# Designing a minibinder for holo-[acyl-carrier-protein] synthase

Holo-[acyl-carrier-protein] synthase activates acyl carrier protein by attaching its phosphopantetheine arm. Our target comes from an unclassified Elusimicrobiota bacterium, and the site runs along an exposed strand edge and across the neighboring sheet face.

Target sequence: MKGIGIDIVEVARIERLARGRRFLEKIFTDDEIRYCGSKKNSAQHYAVRFAAKEAVWKALSSRSPRLAHRDIGVRNSRDGSPRVYIKNRLAAGVLISLTHTKEYAAAFCVAKR

Starting binder, 73 residues: SSDLEVIISFGGRGYKVIPLDIDDEGFSEEELRELLEKIKKAIRKFAKSPDMDEDDVEKILKALEKVFEELMS

Folding the sequences together gives this model.
């Protein structure tokens, strides 16, 4: 086990930041912006992805200090479990758990190797 | 020895936990359970500042337990 990253963020904070184009373009890909922006509860969708990117970034920070948040994605496998992708490649040694409440999004990342 | 860092952010505040010394074989199950409890305690302490609803805290802690469960499996 080589790193642990944890991020808990208020949905309302992300809603405010997401009003800024510079924030969105720095953190999210065009595909993520299109997807999240199309959702009724867009701030929650952004917040979950933001928390995931932060958690992964922190868990890998000692090994990949130049990794951009845009390079980190999370996709569900067929069984519904989240998987971490880095530059569109599966990061098999990176475990993640995601959750949200009405007010918060949280992500927990463990880098195994 | 390997370096383990635990980095937690809550509401934009970051903490860095100093790595524990680990031999090349990694954490035992007992050591992982102790680490999990330390992280839970830290999350509960952070949750007091915004006075987070207890149901929300427990939901968040359950998600943390899930990643440790996967790690130990």
């Amino acid at each position: 086990m080589k790193g642990i990253g944890i991020d808990i963020v208020e949905v309302a904070r992300i809603e405010r930041l997401a009003r800024g184009r510079r924030f969105l373009e720095k953190i999210f890909t065009d595909d993520e912006i299109r997807y999240c922006g199309s959702k009724k509860n867009s701030a929650q969708h952004y917040a979950v992805r933001f928390a995931a990117k932060e958690a992964v970034w922190k868990a890998l920070s000692s090994r990949s200090p130049r990794l951009a948040h845009r390079d980190i994605g999370v996709r569900n496998s067929r069984d519904g479990s989240p998987r971490v992708y880095i530059k569109n490649r599966l990061a098999a040694g990176v475990l993640i758990s995601l959750t949200h409440t009405k007010e918060y999004a949280a992500a927990f990342c463990v880098a195994k190797r | 020895s390997s370096d383990l860092e635990v980095i937690i952010s809550f509401g934009g505040r970051g903490y860095k936990v100093i790595p524990l010394d680990i031999d090349d074989e990694g954490f035992s199950e007992e050591e992982l359970r102790e680490l999990l409890e330390k992280i839970k305690k830290a999350i509960r302490k952070f949750a007091k500042s915004p006075d987070m609803d207890e149901d929300d805290v427990e939901k968040i802690l359950k998600a943390l337990e899930k990643v440790f469960e996967e790690l130990m499996s």

The binder's first strand pairs with target Ile4, Ile6 and Ile8, while its second helix lies across target Leu95, Phe108 and Val110. All structures and binding outcomes here come from computation, not experiment. Each mutant is built from and compared with the template, the best design so far.

## The strand edge and its surroundings

The first mutant combines S2H, V6S and E70M, and by the model's reckoning it binds more weakly than the template. Binder position 2 has no steady contact either way, and Met70 rests on target Leu95 as Glu70 did. Ser6 loses valine's packing against target Ile4, a plausible but unisolated cause.

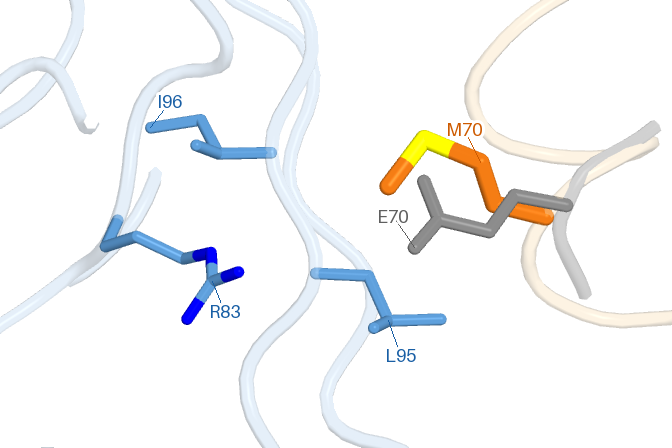
E70M beside target Arg83, Leu95 and Ile96, with the old side chain gray, the new one orange and target residues blue. Each close-up shows one of several predicted models, with close polar atoms joined by dashes; the text goes by what most predictions agree on, which may be fewer bonds.

Once P50K is in the sequence, predicted affinity is higher. Both proline and lysine merely graze target Tyr104 from the end of the binder's first helix, so local contacts don't explain the gain. Elsewhere, binder Gly11 gains backbone hydrogen bonds to target Asp7 and Arg13. P50K joins the template.

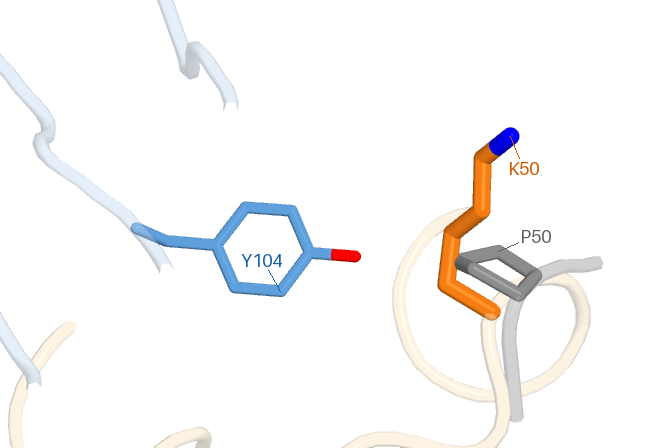
P50K near target Tyr104.

For G11N, D56Y and E70F together, the computed result is much weaker binding. Binder Asn11, just past the strand, adds bonds to target Glu10 but loses the one to Asp7. Tyr56 hydrogen-bonds to the target backbone at Thr99, Tyr104 and Ala106, and Phe70 reaches target Lys112. Extra contacts need not mean a better fit, though no single mutation can be blamed.

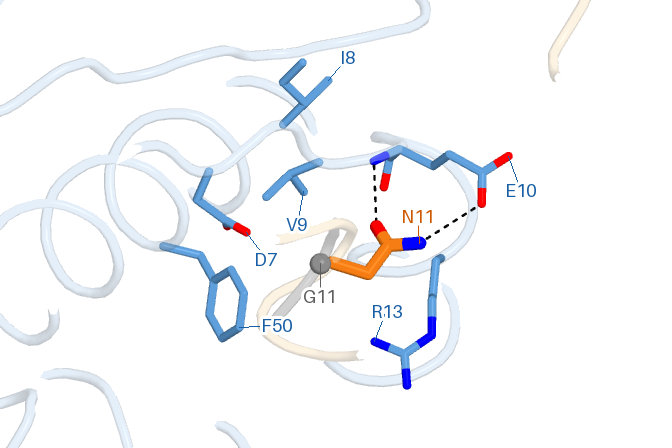
G11N among target Asp7, Ile8, Val9, Glu10, Arg13 and Phe50.

## The binder's outer surface

The model rates K38E about as good a binder as the template. This first-helix position has no steady target contact with either charge, and Lys38 stays.

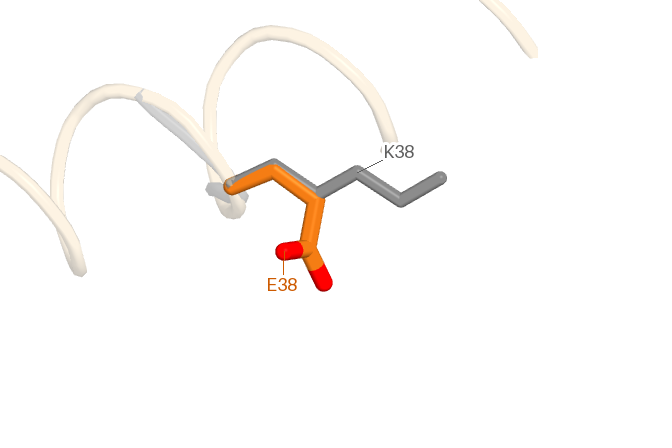
K38E, with no target residue close enough to draw.

With D21E in place, expected affinity is essentially unchanged. The binder's loop keeps its negative charge and still makes no lasting target contact, so the template retains Asp21.

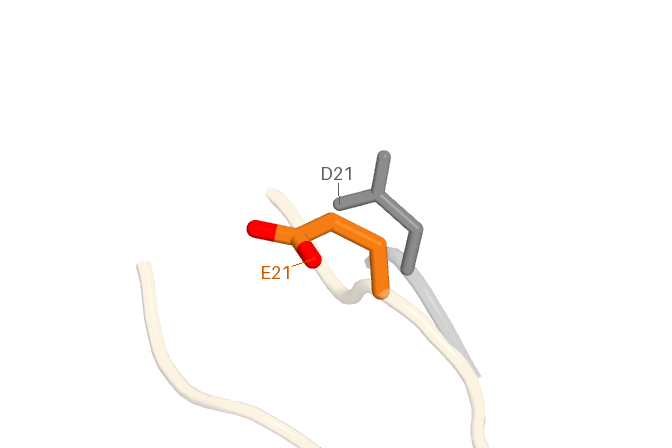
D21E, with no target residue within drawing range.

## The helices and the sheet face

Computed for F46L, A63G and E70I together: tighter binding. In the binder's first helix, Leu46 gives up phenylalanine's packing on target Tyr104 and only brushes Ile8. In the second, Gly63 keeps a backbone hydrogen bond to target Ser97 but sheds alanine's contacts with Thr99 and Phe108. Ile70 offers target Leu95 a nonpolar partner in place of glutamate. This mutant cannot divide the credit, and all three mutations carry forward.

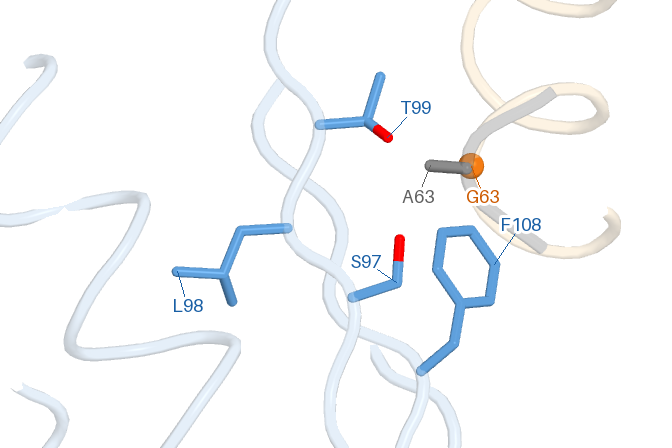
A63G facing target Ser97, Leu98, Thr99 and Phe108.

By the model's estimate, L71A is a far weaker binder than the template. Near the end of the second helix, binder Leu71 packs against target Met1, Leu95, Val110 and Lys112. Alanine makes only a backbone hydrogen bond to Lys112, and strand pairing with target Ile4 is lost too. Leucine's nonpolar bulk probably anchors this end of the interface.

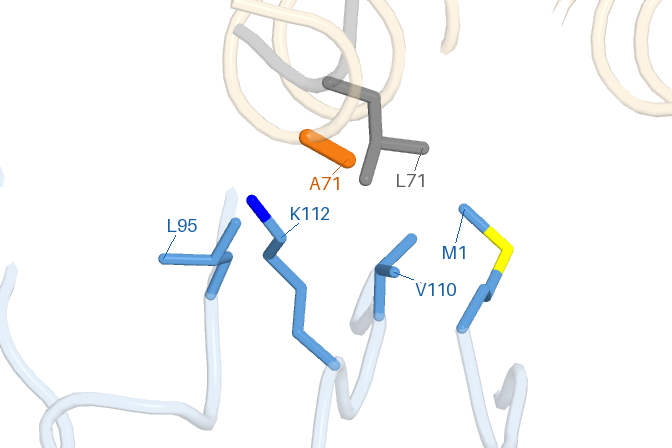
L71A beside target Met1, Leu95, Val110 and Lys112.

Once I39Q is introduced, predicted affinity drops sharply. Either side chain on the binder's first helix makes only glancing contact with target Ile4 and Ile6, so direct contacts say little. Polar glutamine may disturb the nonpolar core that positions the binder's helices.

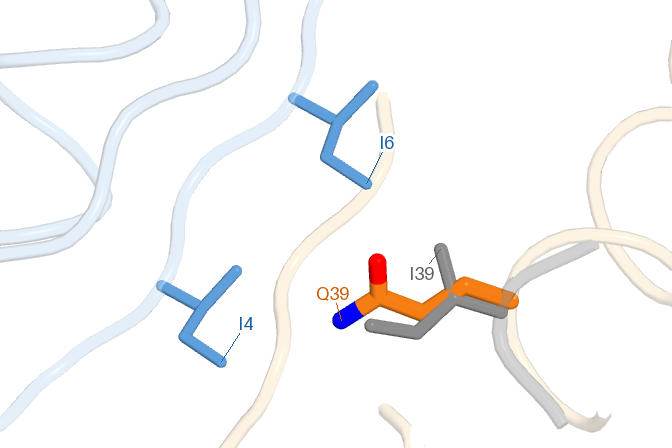
I39Q near target Ile4 and Ile6.

The calculation for E29N gives about the same binding. Neither glutamate nor asparagine steadily engages the target from this early part of the first helix, and Glu29 stays.

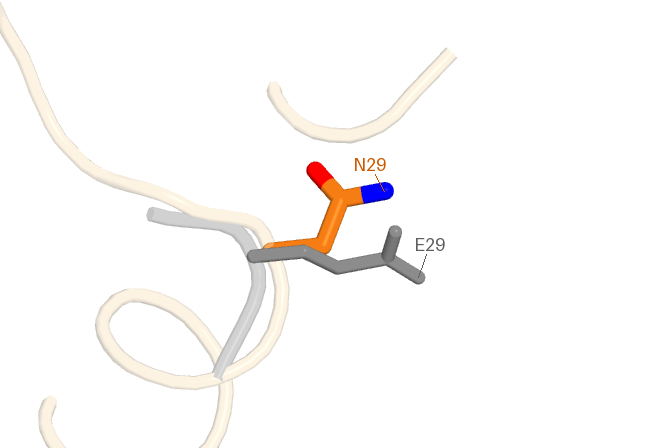
E29N, with no target residue near enough to show.

## Where the strand and second helix meet the target

The mutant carrying V6L, I70F and L71E is modelled as a much weaker binder than the template. Binder Leu6 adds contact with target Ile6, while Phe70 loosens its hold on Leu95. Glu71 trades leucine's packing for a salt bridge with target Lys112, and pairing with target Ile4 again disappears. The echo of L71A suggests that a charge pair is a poor substitute here, though the other mutations may contribute.

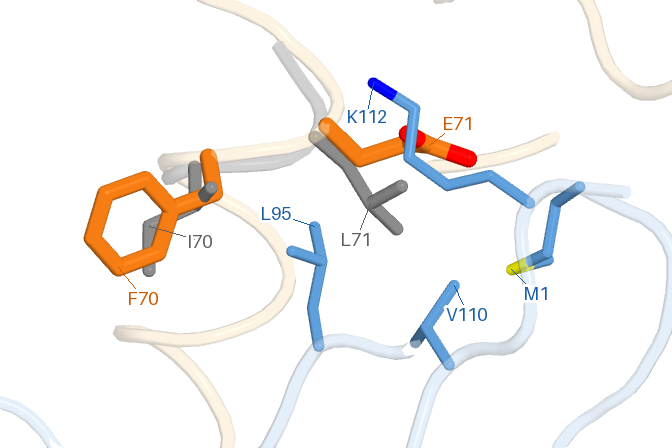
L71E and I70F beside target Met1, Leu95, Val110 and Lys112.

With I8Y in the binder's strand, expected affinity is far lower. Tyrosine still packs on target Ile6, but nearby binder Ser9 loses a hydrogen bond to Ile6 and Gly11 loses its bond to target Asp7. The large ring may unsettle a strand better served by β-branched isoleucine.

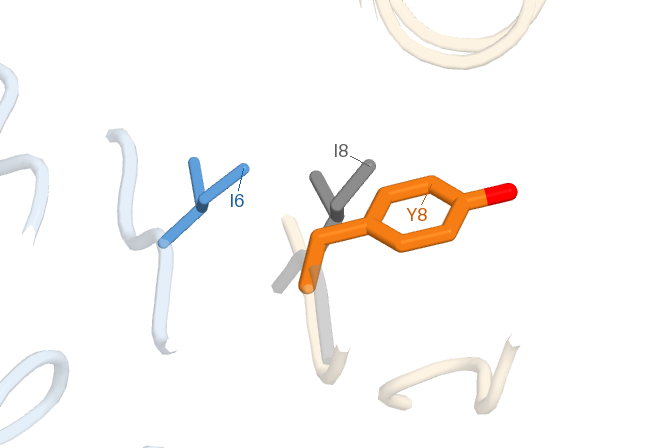
I8Y against target Ile6.

Computed for G63A: much weaker binding. Restoring the binder's original alanine recovers contacts with target Thr99 and Phe108, yet binder Glu5 and Ser9 lose hydrogen bonds along the strand edge. This isolates a preference for glycine in the current template, perhaps because even a methyl group holds the helix too far from the sheet.

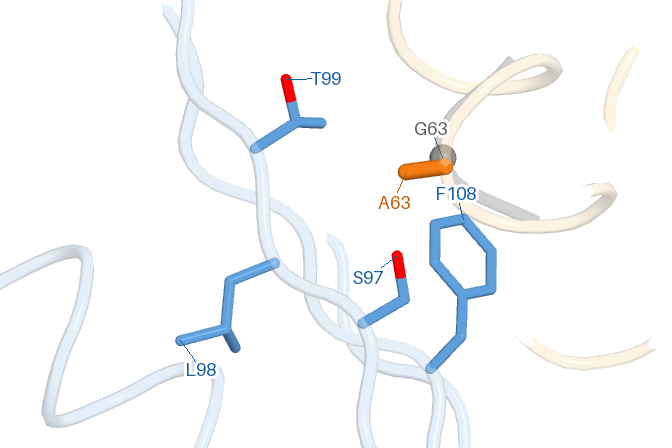
G63A facing target Ser97, Leu98, Thr99 and Phe108.

By the model's reckoning, combining V6M, I60D and G63I makes a far weaker binder. It cannot be placed reliably on the target, so its contacts are unknown. In the template, binder Val6 meets target Ile4, Ile60 meets Ile8, Ala106 and Phe108, and Gly63 lies against Ser97. Burying aspartate in that nonpolar patch and crowding the glycine's position are both plausible liabilities.

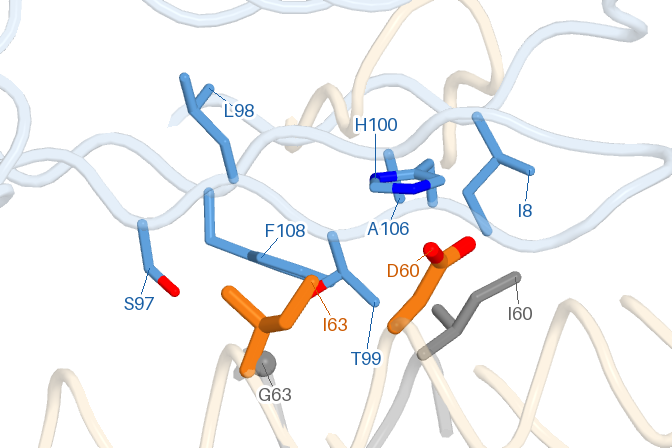
I60D and G63I laid onto the template's pose, near target Ile8, Ser97, Leu98, Thr99, His100, Ala106 and Phe108.

## The rim of the interface

Once E5K is in the sequence, predicted affinity rises. This binder strand position pairs with target Ile4 through its backbone before and after, and farther along, binder Gly12 gains a hydrogen bond to target Lys58. Lysine makes no steady side-chain contact to account for the improvement. E5K enters the template.

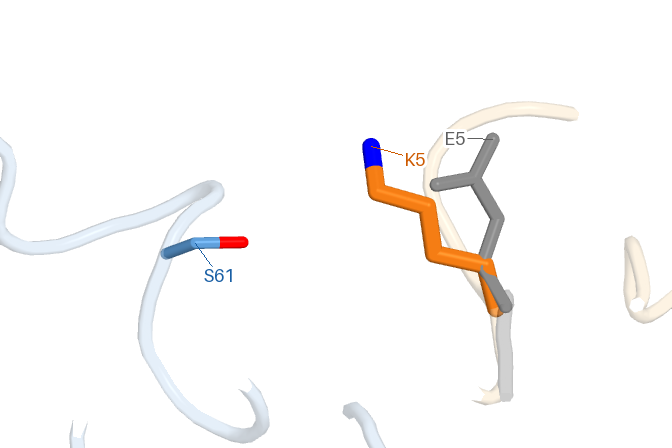
E5K near target Ser61.

The computed result for D56K is much weaker binding. At the start of the binder's second helix, Asp56 hydrogen-bonds to target Thr101 and packs on Tyr104, despite sitting near the like-charged Glu103. Lysine forms a salt bridge with Glu103 but forfeits both the Thr101 bond and the Tyr104 contact. The short aspartate's fit seems to matter more than charge matching.

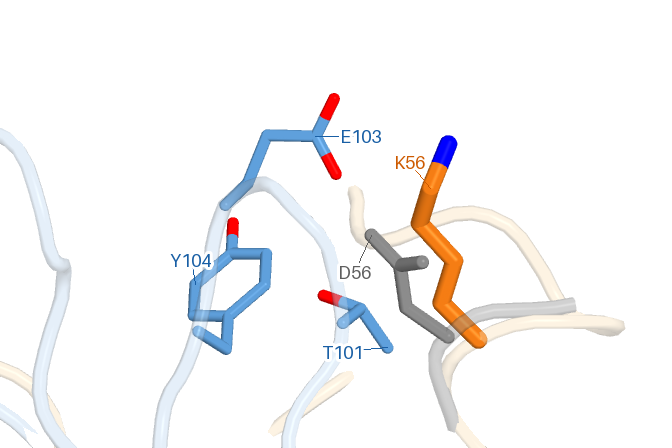
D56K beside target Thr101, Glu103 and Tyr104.

The model rates the combination of I22V, I70E and L71A a far weaker binder than the template. Binder loop position 22 has no steady target contact either way, and Glu70 still rests on target Leu95. Ala71 scarcely reaches the patch leucine filled. Since L71A alone carries a large predicted penalty, it may explain much of this one.

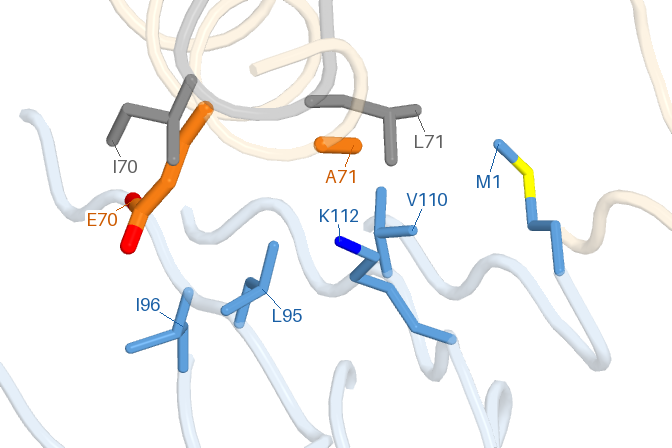
L71A and I70E beside target Met1, Leu95, Ile96, Val110 and Lys112.

## The whole interface

The best design carries E5K, F46L, P50K, A63G and E70I. It is predicted to bind far better than the starting binder, with a confidently modelled interface.

Final sequence: SSDLKVIISFGGRGYKVIPLDIDDEGFSEEELRELLEKIKKAIRKLAKSKDMDEDDVEKILKGLEKVFEILMS

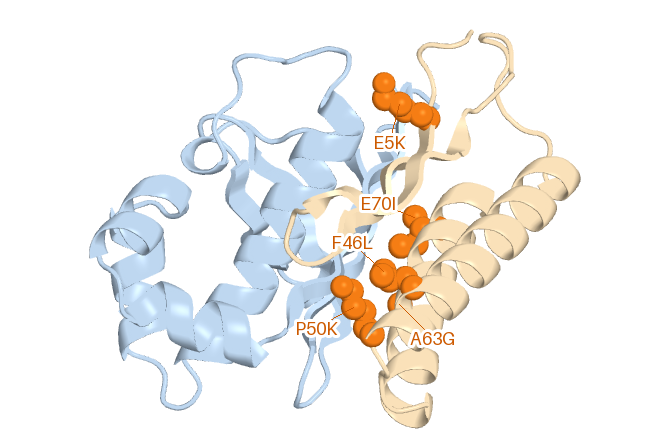
The final complex, with the target pale blue, the binder pale orange and side chains that differ from the start as orange spheres.

The predictions favor a binder strand that pairs with target Ile4, Ile6 and Ile8, with compact nonpolar Val6 and Ile8 on the binder and Gly11 just beyond. Across the sheet, they favor nonpolar Ile60, Leu64 and Val67, glycine at 63 opposite target Ser97, and leucine at 71 against target Leu95 and Val110. Binder Asp56 supplies a short hydrogen-bonding partner for target Thr101. Lysines at binder positions 5 and 50 help for unclear reasons, while Leu46 and Ile70 are supported only as part of a group.

The same predictions argue against an aromatic ring at binder position 8, added bulk at 63, polar glutamine at 39 and a small side chain at 71. They also discourage trading close packing or a hydrogen bond for a salt bridge at the rim.